Our target is a bacterial deoxyuridine 5'-triphosphate nucleotidohydrolase: MSPEDPRAPVLVPIQRQPGAQDLPLPERATPGSAGFDLHAAVTEETVLAPGARVLIPTGVSIAVPTGYEAQLRPRSGLALRHGIVLPNSPGTIDSDYRGEVKVILCNLGEEPFTVKRGDRIAQLVIAPVVYVEWVETTDLDDTQRGAGGFGHSGRRVRGVPVKETVKGSRGEES

Our starting binder is a nanobody, numbered sequentially along the chain: EVQLVESGGGLVQAGGSLRLSCVASGITLKDRQMAWYRQPPGNERDWVATILLSVSAYADSVKGRFTVSRDNAKNTLYLQMNSLEPEDTATYYCWDDLSKIWGQGTLVTVSS

Predicted complex (target, then binder):
């Protein structure tokens, strides 16, 4: 981080939906947490059978400033203890979205999971995005490494015989 | 092409007031997250205030004394500084969060 890199707060306007005034705003669990807990705004208990998925309202809408995104991420405790995941994780909220934040939950566990109003069901992370301009080229690099990482396939590759010059910017496909 | 030009700095006695201006070109301020920073002599830049739409936030050291605002018709950001203290002496900078562009700065000196 450069000496000129400011640590000013990023302002994110937030609005509670009608009928959600009883719910707290998203809160950090600790001062060092990267994310804010999102609460379920269900009107009655919602049971998520094994293998099922459901869309859970959170009772809030946010205005993410230009240059940032909001991400919906699973809570590790729910994932570990109950097999509850967000199948679209990280769920991106773009800077121009103004609708209610909703969380898709999926039960990969073997027992039913009940979502109660006010349960912390996901975490919200605000992250910067970079502005990208693609510059097409026929000559990617001249590093000593070139295309020859750990084998020519890079990380483990699922079912594809590869003669590739592309490396995944993300990890392994599932 | 983005330019931010600060003005309004000067010498003022403790307890006095100043209003700083930041005129923007190459961007429209209306929907931008904009901030004021200050750099005391020989020190790092410190955050002062941020504004986005109708919301604003302030560093604890200036809360209640400084007010950030903007005039969209003039494409100008303001910092109203009241009850100035010698510790407020610094070069004040305007910052556009999206473009990461600083203005040139305007010097404020608060005499005791």
């Amino acid at each position: 981080m450069s000496p000129e890199d400011p640590r000013a707060p990023v302002l994110v306007p937030i609005q509670r939906q009608p009928g959600a005034q009883d719910l707290p705003l998203p809160e950090r669990a600790t001062p060092g947490s990267a994310g804010f807990d999102l609460h379920a705004a269900v009107t009655e208990e919602t049971v998520l059978a094994p293998g099922a998925r459901v869309l859970i309202p959170t009772g809030v809408s946010i205005a993410v400033p230009t240059g940032y995104e909001a991400q919906l991420r699973p809570r590790s405790g729910l994932a570990l203890r109950h097999g509850i995941v967000l199948p679209n994780s990280p769920g991106t909220i773009d800077s121009d979205y103004r609708g209610e934040v909703k969380v898709i939950l999926c039960n990969l566990g073997e027992e039913p999971f009940t979502v109660k109003r006010g349960d912390r069901i996901a975490q919200l992370v605000i992250a910067p995005v970079v502005y990208v301009e693609w510059v097409e080229t026929t000559d990617l690099d001249d590093t000593q490494r070139g295309a020859g990482g750990f084998g020519h396939s890079g990380r483990r590759v699922r079912g594809v015989p590869v003669k590739e010059t592309v490396k995944g910017s993300r990890g392994e496909e599932s | 092409e983005v330019q931010l030009v600060e003005s309004g700095g000067g010498l003022v006695q403790a307890g006095g007031s100043l209003r700083l201006s930041c005129v923007a070109s190459g961007i429209t301020l209306k929907d931008r997250q904009m901030a004021w920073y200050r750099q005391p002599p020989g020190n790092e830049r410190d955050w002062v205030a941020t504004i986005l739409l109708s919301v604003s936030a302030y560093a604890d050291s200036v809360k209640g004394r400084f007010t950030v605002s903007r005039d969209n018709a003039k494409n100008t950001l303001y910092l109203q500084m009241n009850s100035l203290e010698p510790e407020d002496t610094a070069t004040y900078y305007c910052w556009d969060d999206l473009s990461k562009i600083w203005g040139q700065g305007t010097l404020v000196t608060v005499s005791s």

The site is mostly loop: the target's N-terminal stretch through P13, a second stretch from A63 to the strand residue Y68, and R98. Every structure and effect we discuss comes from a predictive model rather than a measurement, so real binding may differ.

At the start, the binder's framework residues Y37 and W47 rest against target A8. In CDR1, Q33 hydrogen-bonds to the backbone of target L11, a residue that T50, L52, V55 and A57 of CDR2 gather around. In CDR3, D97 hydrogen-bonds to target Y68, and L98 leans on target T66. Each mutant is built on the best design so far, which we call the baseline.

We begin with D97G and L98A, which the model says weaken the interface. The substitutions trim away side chains that meet target Y68 and T66, a plausible cost, but the mutant cannot be placed reliably enough to show new contacts.

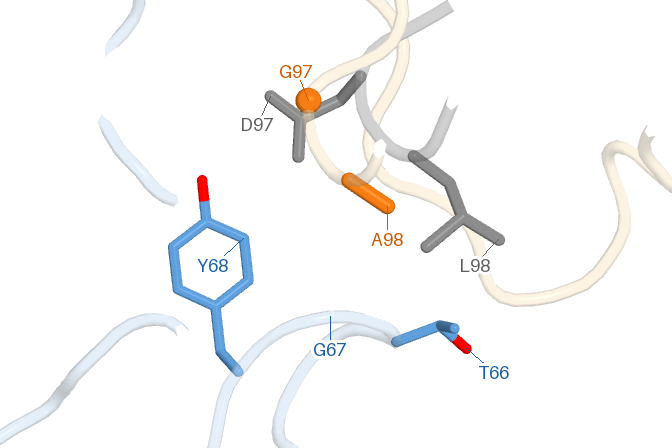
Here are D97G and L98A, with old side chains in gray, new ones in orange, and target T66, G67 and Y68 in blue. These views use one predicted model apiece and draw its polar contacts as dashes; the discussion ignores those that don't recur across predictions.

In this binder, S56T with K100Y sharply reduces predicted binding. The original residues only graze target L11 and Y68, respectively, and no trustworthy arrangement emerges, so the contacts leave this unexplained.

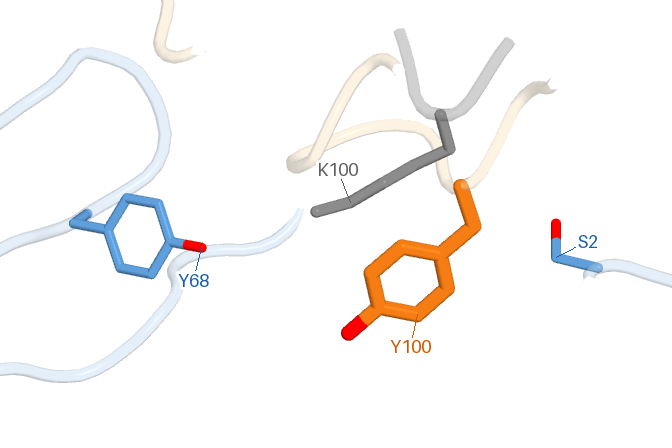
K100Y appears with target S2 and Y68.

Here we examine Q33N with L52H. Predicted binding is enhanced. The shorter N33 hydrogen-bonds to the backbone of both target P9 and L11. H52 trades leucine's greasy contact with target L11 for a hydrogen bond to its backbone, while staying against P13 and P65. Binder D31 also gains backbone hydrogen bonds with target T66. Polar groups seem to suit this exposed loop backbone, though we cannot credit either substitution alone. Both enter the baseline.

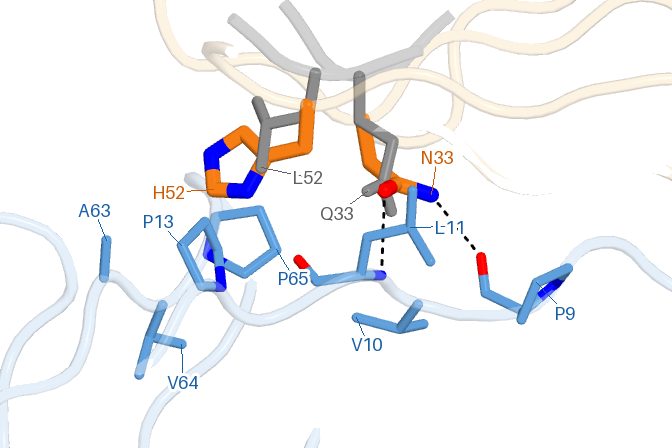
Q33N and L52H appear with target P9, V10, L11, P13 and P65.

The model says T50W with L53F greatly weakens the interface. T50 sits against target L11, where tryptophan may be too bulky, while L53 has only glancing contacts. Without a dependable structure, crowding remains a guess.

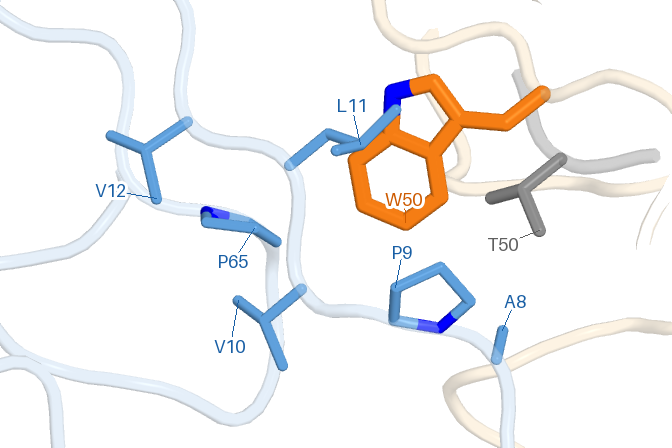
We see T50W beside target A8 through V12 and P65.

N33D together with I51V is expected to reduce binding severely. The mutant's placement is uncertain, but aspartate lacks the amide that lets asparagine donate hydrogen bonds to backbone carbonyls. That may matter more than shortening I51, which only brushes target L11.

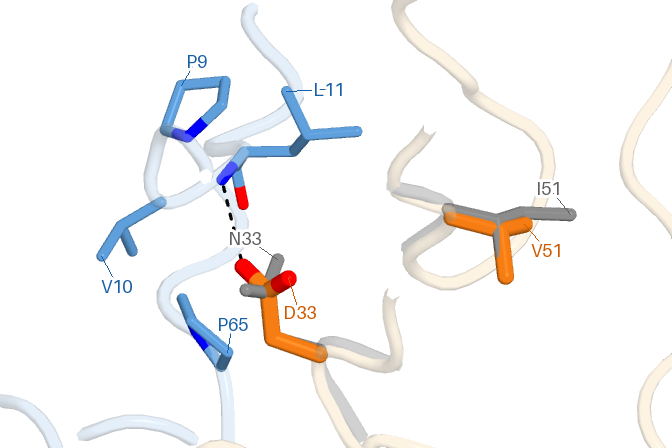
N33D and I51V are drawn with target P9, V10, L11 and P65.

Now take H52G with D97I. Modelled binding is greatly diminished. G52 gives up the hydrogen bond to target L11, and I97 leaves target Y68 for A8. The loss spreads to CDR1, where D31 loses its bonds to target T66 and N33 its bond to target P9.

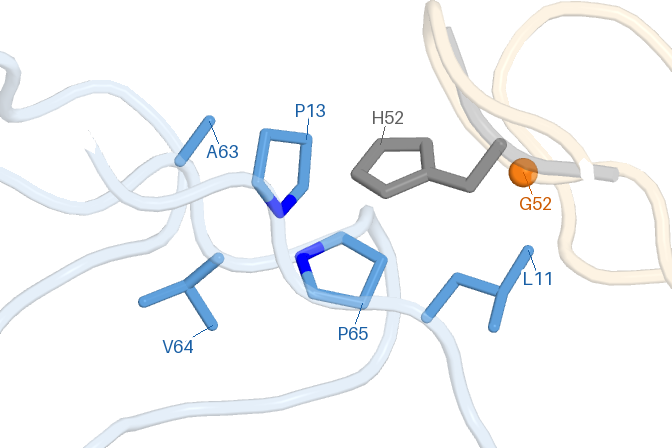
H52G is shown with target L11, P13 and P65.

For V55F with D97L, the model gives a much weaker interface. F55 keeps target P13 but loses L11, and L97 lies against target V10 instead of bonding to Y68. Binder N33 and H52 also lose their bonds to target P9 and L11, respectively. Added hydrophobic bulk apparently cannot replace those polar links.

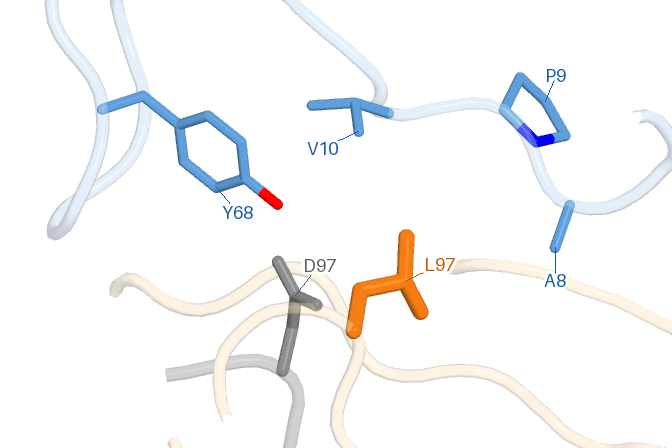
D97L appears with target A8, P9, V10 and Y68.

In this binder, T50H with L98P strongly reduces computed binding. H50 makes its own hydrogen bond to target P9, but binder N33 loses both of its bonds, perhaps because histidine competes for the same stretch of backbone. P98 keeps target T66 and loses G67.

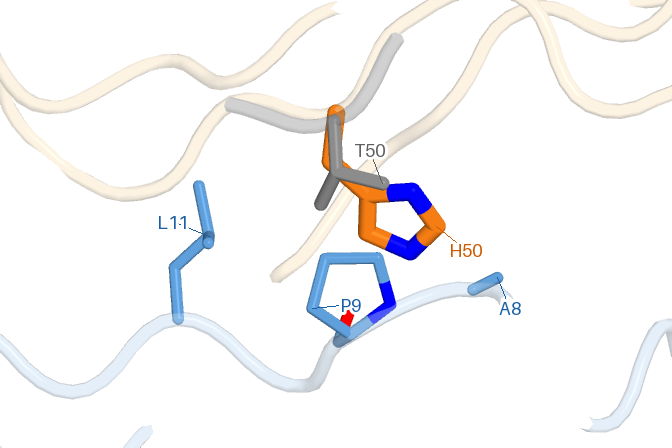
We see T50H with target A8, P9 and L11.

Next we examine D31T with R32I. Predicted binding is enhanced. T31 keeps the backbone hydrogen bonds with target T66 and adds one from its side chain, where threonine offers a short, neutral hydroxyl. Neither R32 nor I32 holds a steady contact with the target, so T31 is the likelier contributor, although the pair is not separated. Both join N33 and H52 in the baseline.

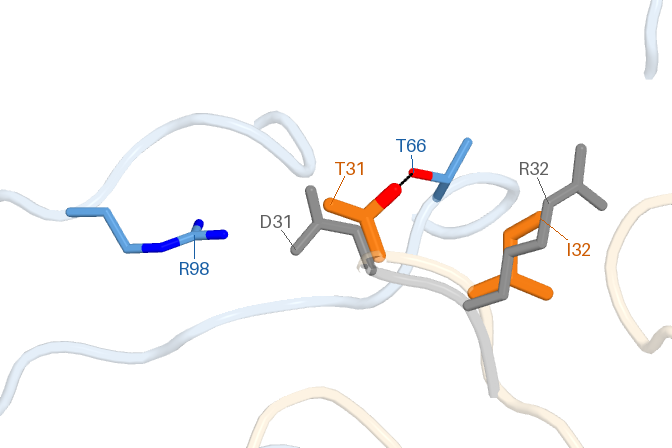
D31T and R32I are drawn with target T66 and R98.

According to the model, N33L with S56Y weakens the interface. Leucine, similar in size to asparagine, still fits against target V10 and P65, but its side chain cannot hydrogen-bond to P9 or L11. Binder Y37 also loses target A8, while position 56 stays at the fringe.

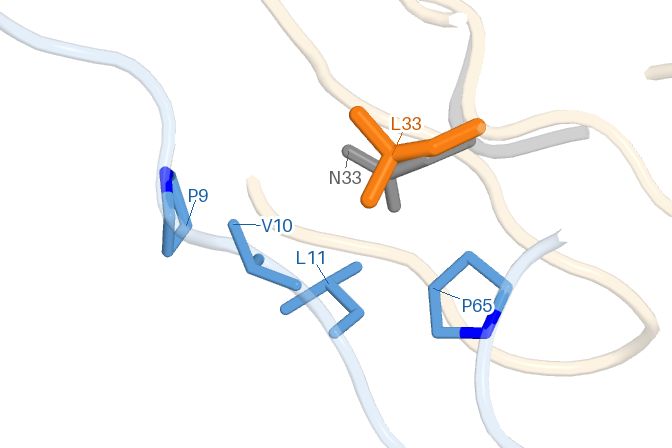
N33L is shown with target P9, V10, L11 and P65.

Pairing N33Q with V55A reduces predicted binding. The restored glutamine bonds to target L11 but misses P9, suggesting that the amide's reach matters. The small A55 hardly reaches target L11 and P13, and binder T31 loses its backbone-to-backbone bond with target T66.

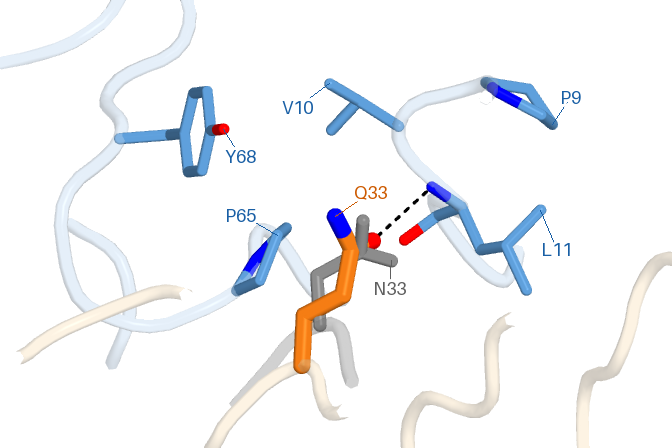
N33Q appears with target P9, V10, L11, P65 and Y68.

Consider L53P with L98Y. Computed binding is greatly diminished. Y98 covers target G67 as well as T66, yet binder N33 loses its bond to target P9, and H52 its bond to target L11. P53 makes no lasting contact, and its rigid ring may distort the loop beside H52.

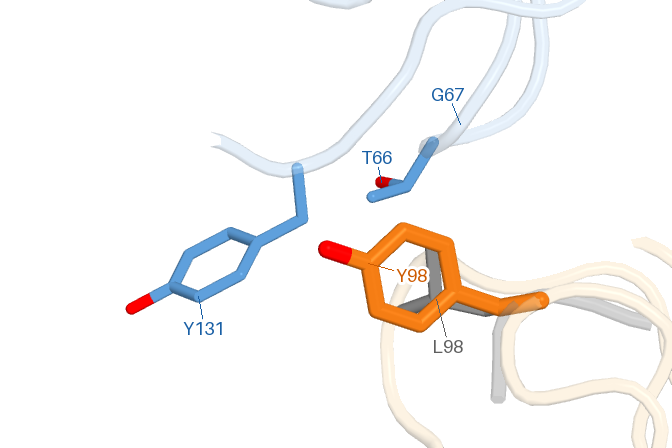
We see L98Y with target T66, G67 and Y131.

The model says S56I with D97I leaves the interface far weaker. Position 56 still just skims target L11, while I97 cannot hydrogen-bond to target Y68. The bonds from N33 to target P9 and from H52 to target L11 vanish again, so D97 may help hold the whole binder in register.

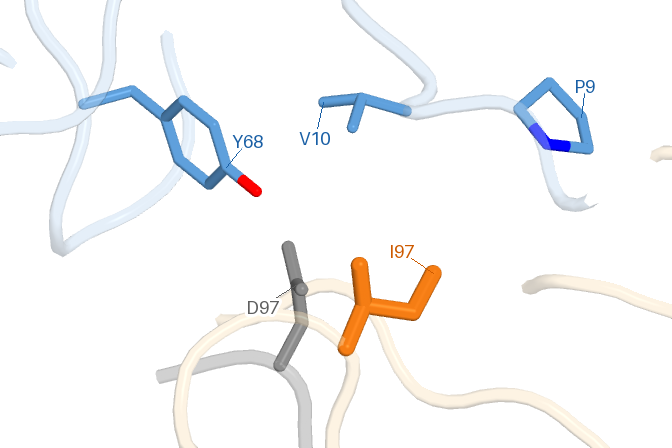
D97I is drawn with target P9, V10 and Y68.

In this binder, A57L with L98T is predicted to reduce binding sharply. L57 adds target P9 to its contact with L11, and T98 stays against target T66 while gaining a hydrogen bond to its backbone. These apparent gains do not explain the result.

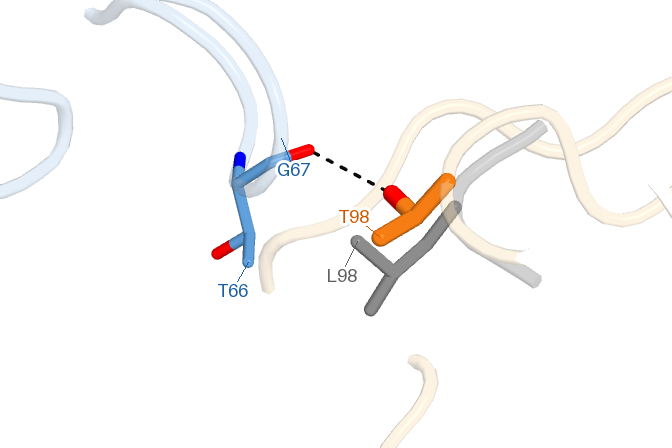
L98T is shown with target T66 and G67.

Here we examine T50P with V55L. Expected binding is much diminished. P50 keeps target P9 and L11 and adds A8, while L55 loses target L11. Binder N33 loses both hydrogen bonds, possibly because proline disturbs the neighbouring binder backbone.

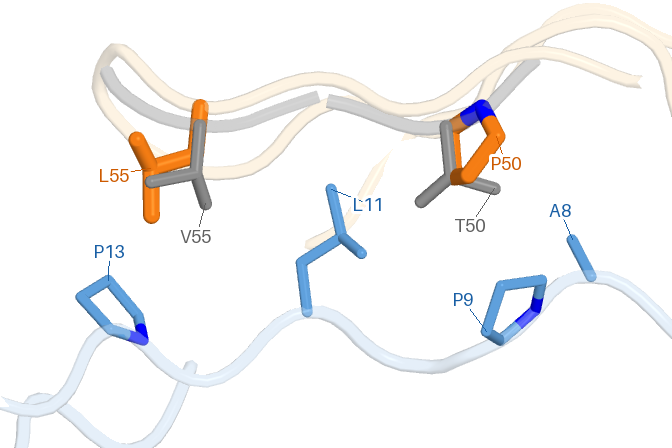
T50P and V55L appear with target A8, P9, L11 and P13.

With N33R and I51D, the model says the interface is greatly weakened. It finds no convincing placement, so we can only infer why. Arginine may be too long for the space N33 occupies by target P9 and L11, and a charge at position 51, which scarcely meets the target, may unsettle the nanobody's core.

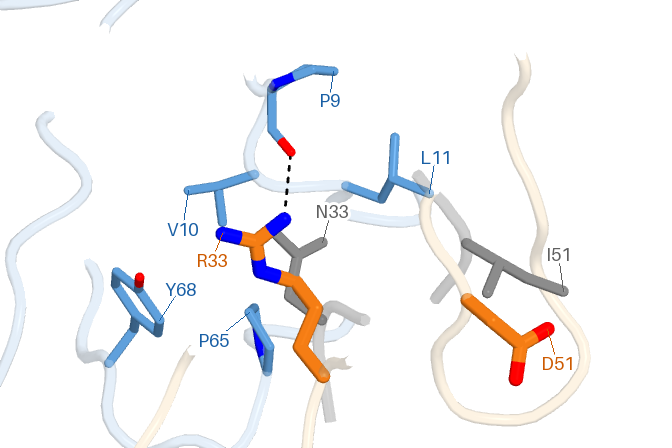
N33R and I51D are drawn with target P9, V10, L11, P65 and Y68.

The best design overall carries D31T, R32I, Q33N and L52H: EVQLVESGGGLVQAGGSLRLSCVASGITLKTINMAWYRQPPGNERDWVATIHLSVSAYADSVKGRFTVSRDNAKNTLYLQMNSLEPEDTATYYCWDDLSKIWGQGTLVTVSS

Its predicted binding is far better than that of the starting design, with moderate confidence in the modelled interface.

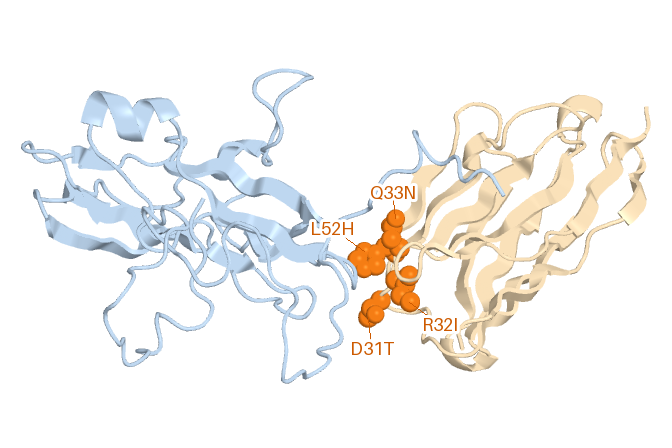
The whole complex shows the target in pale blue, the binder in pale orange, and the substituted side chains as orange spheres.

So what does this target want? The predictions favor compact polar side chains that hydrogen-bond to its loops: threonine at binder position 31 for target T66, asparagine at 33 for the backbone of P9 and L11, and histidine at 52 for the backbone of L11. They also favor keeping aspartate at 97 for target Y68. Around these, the binder's modestly sized T50, V55 and A57 enclose target L11, its aromatic Y37 and W47 support the N-terminal stretch, and its L98 covers target T66.

Since the substitutions come in pairs, any single-position warning is tentative. Still, the predictions argue against longer, charged or purely hydrophobic residues at binder position 33, hydrophobic residues at 97, extra bulk around target L11, and prolines in CDR2. They give little reward for a new contact when the hydrogen bonds to the target's backbone are lost along the way.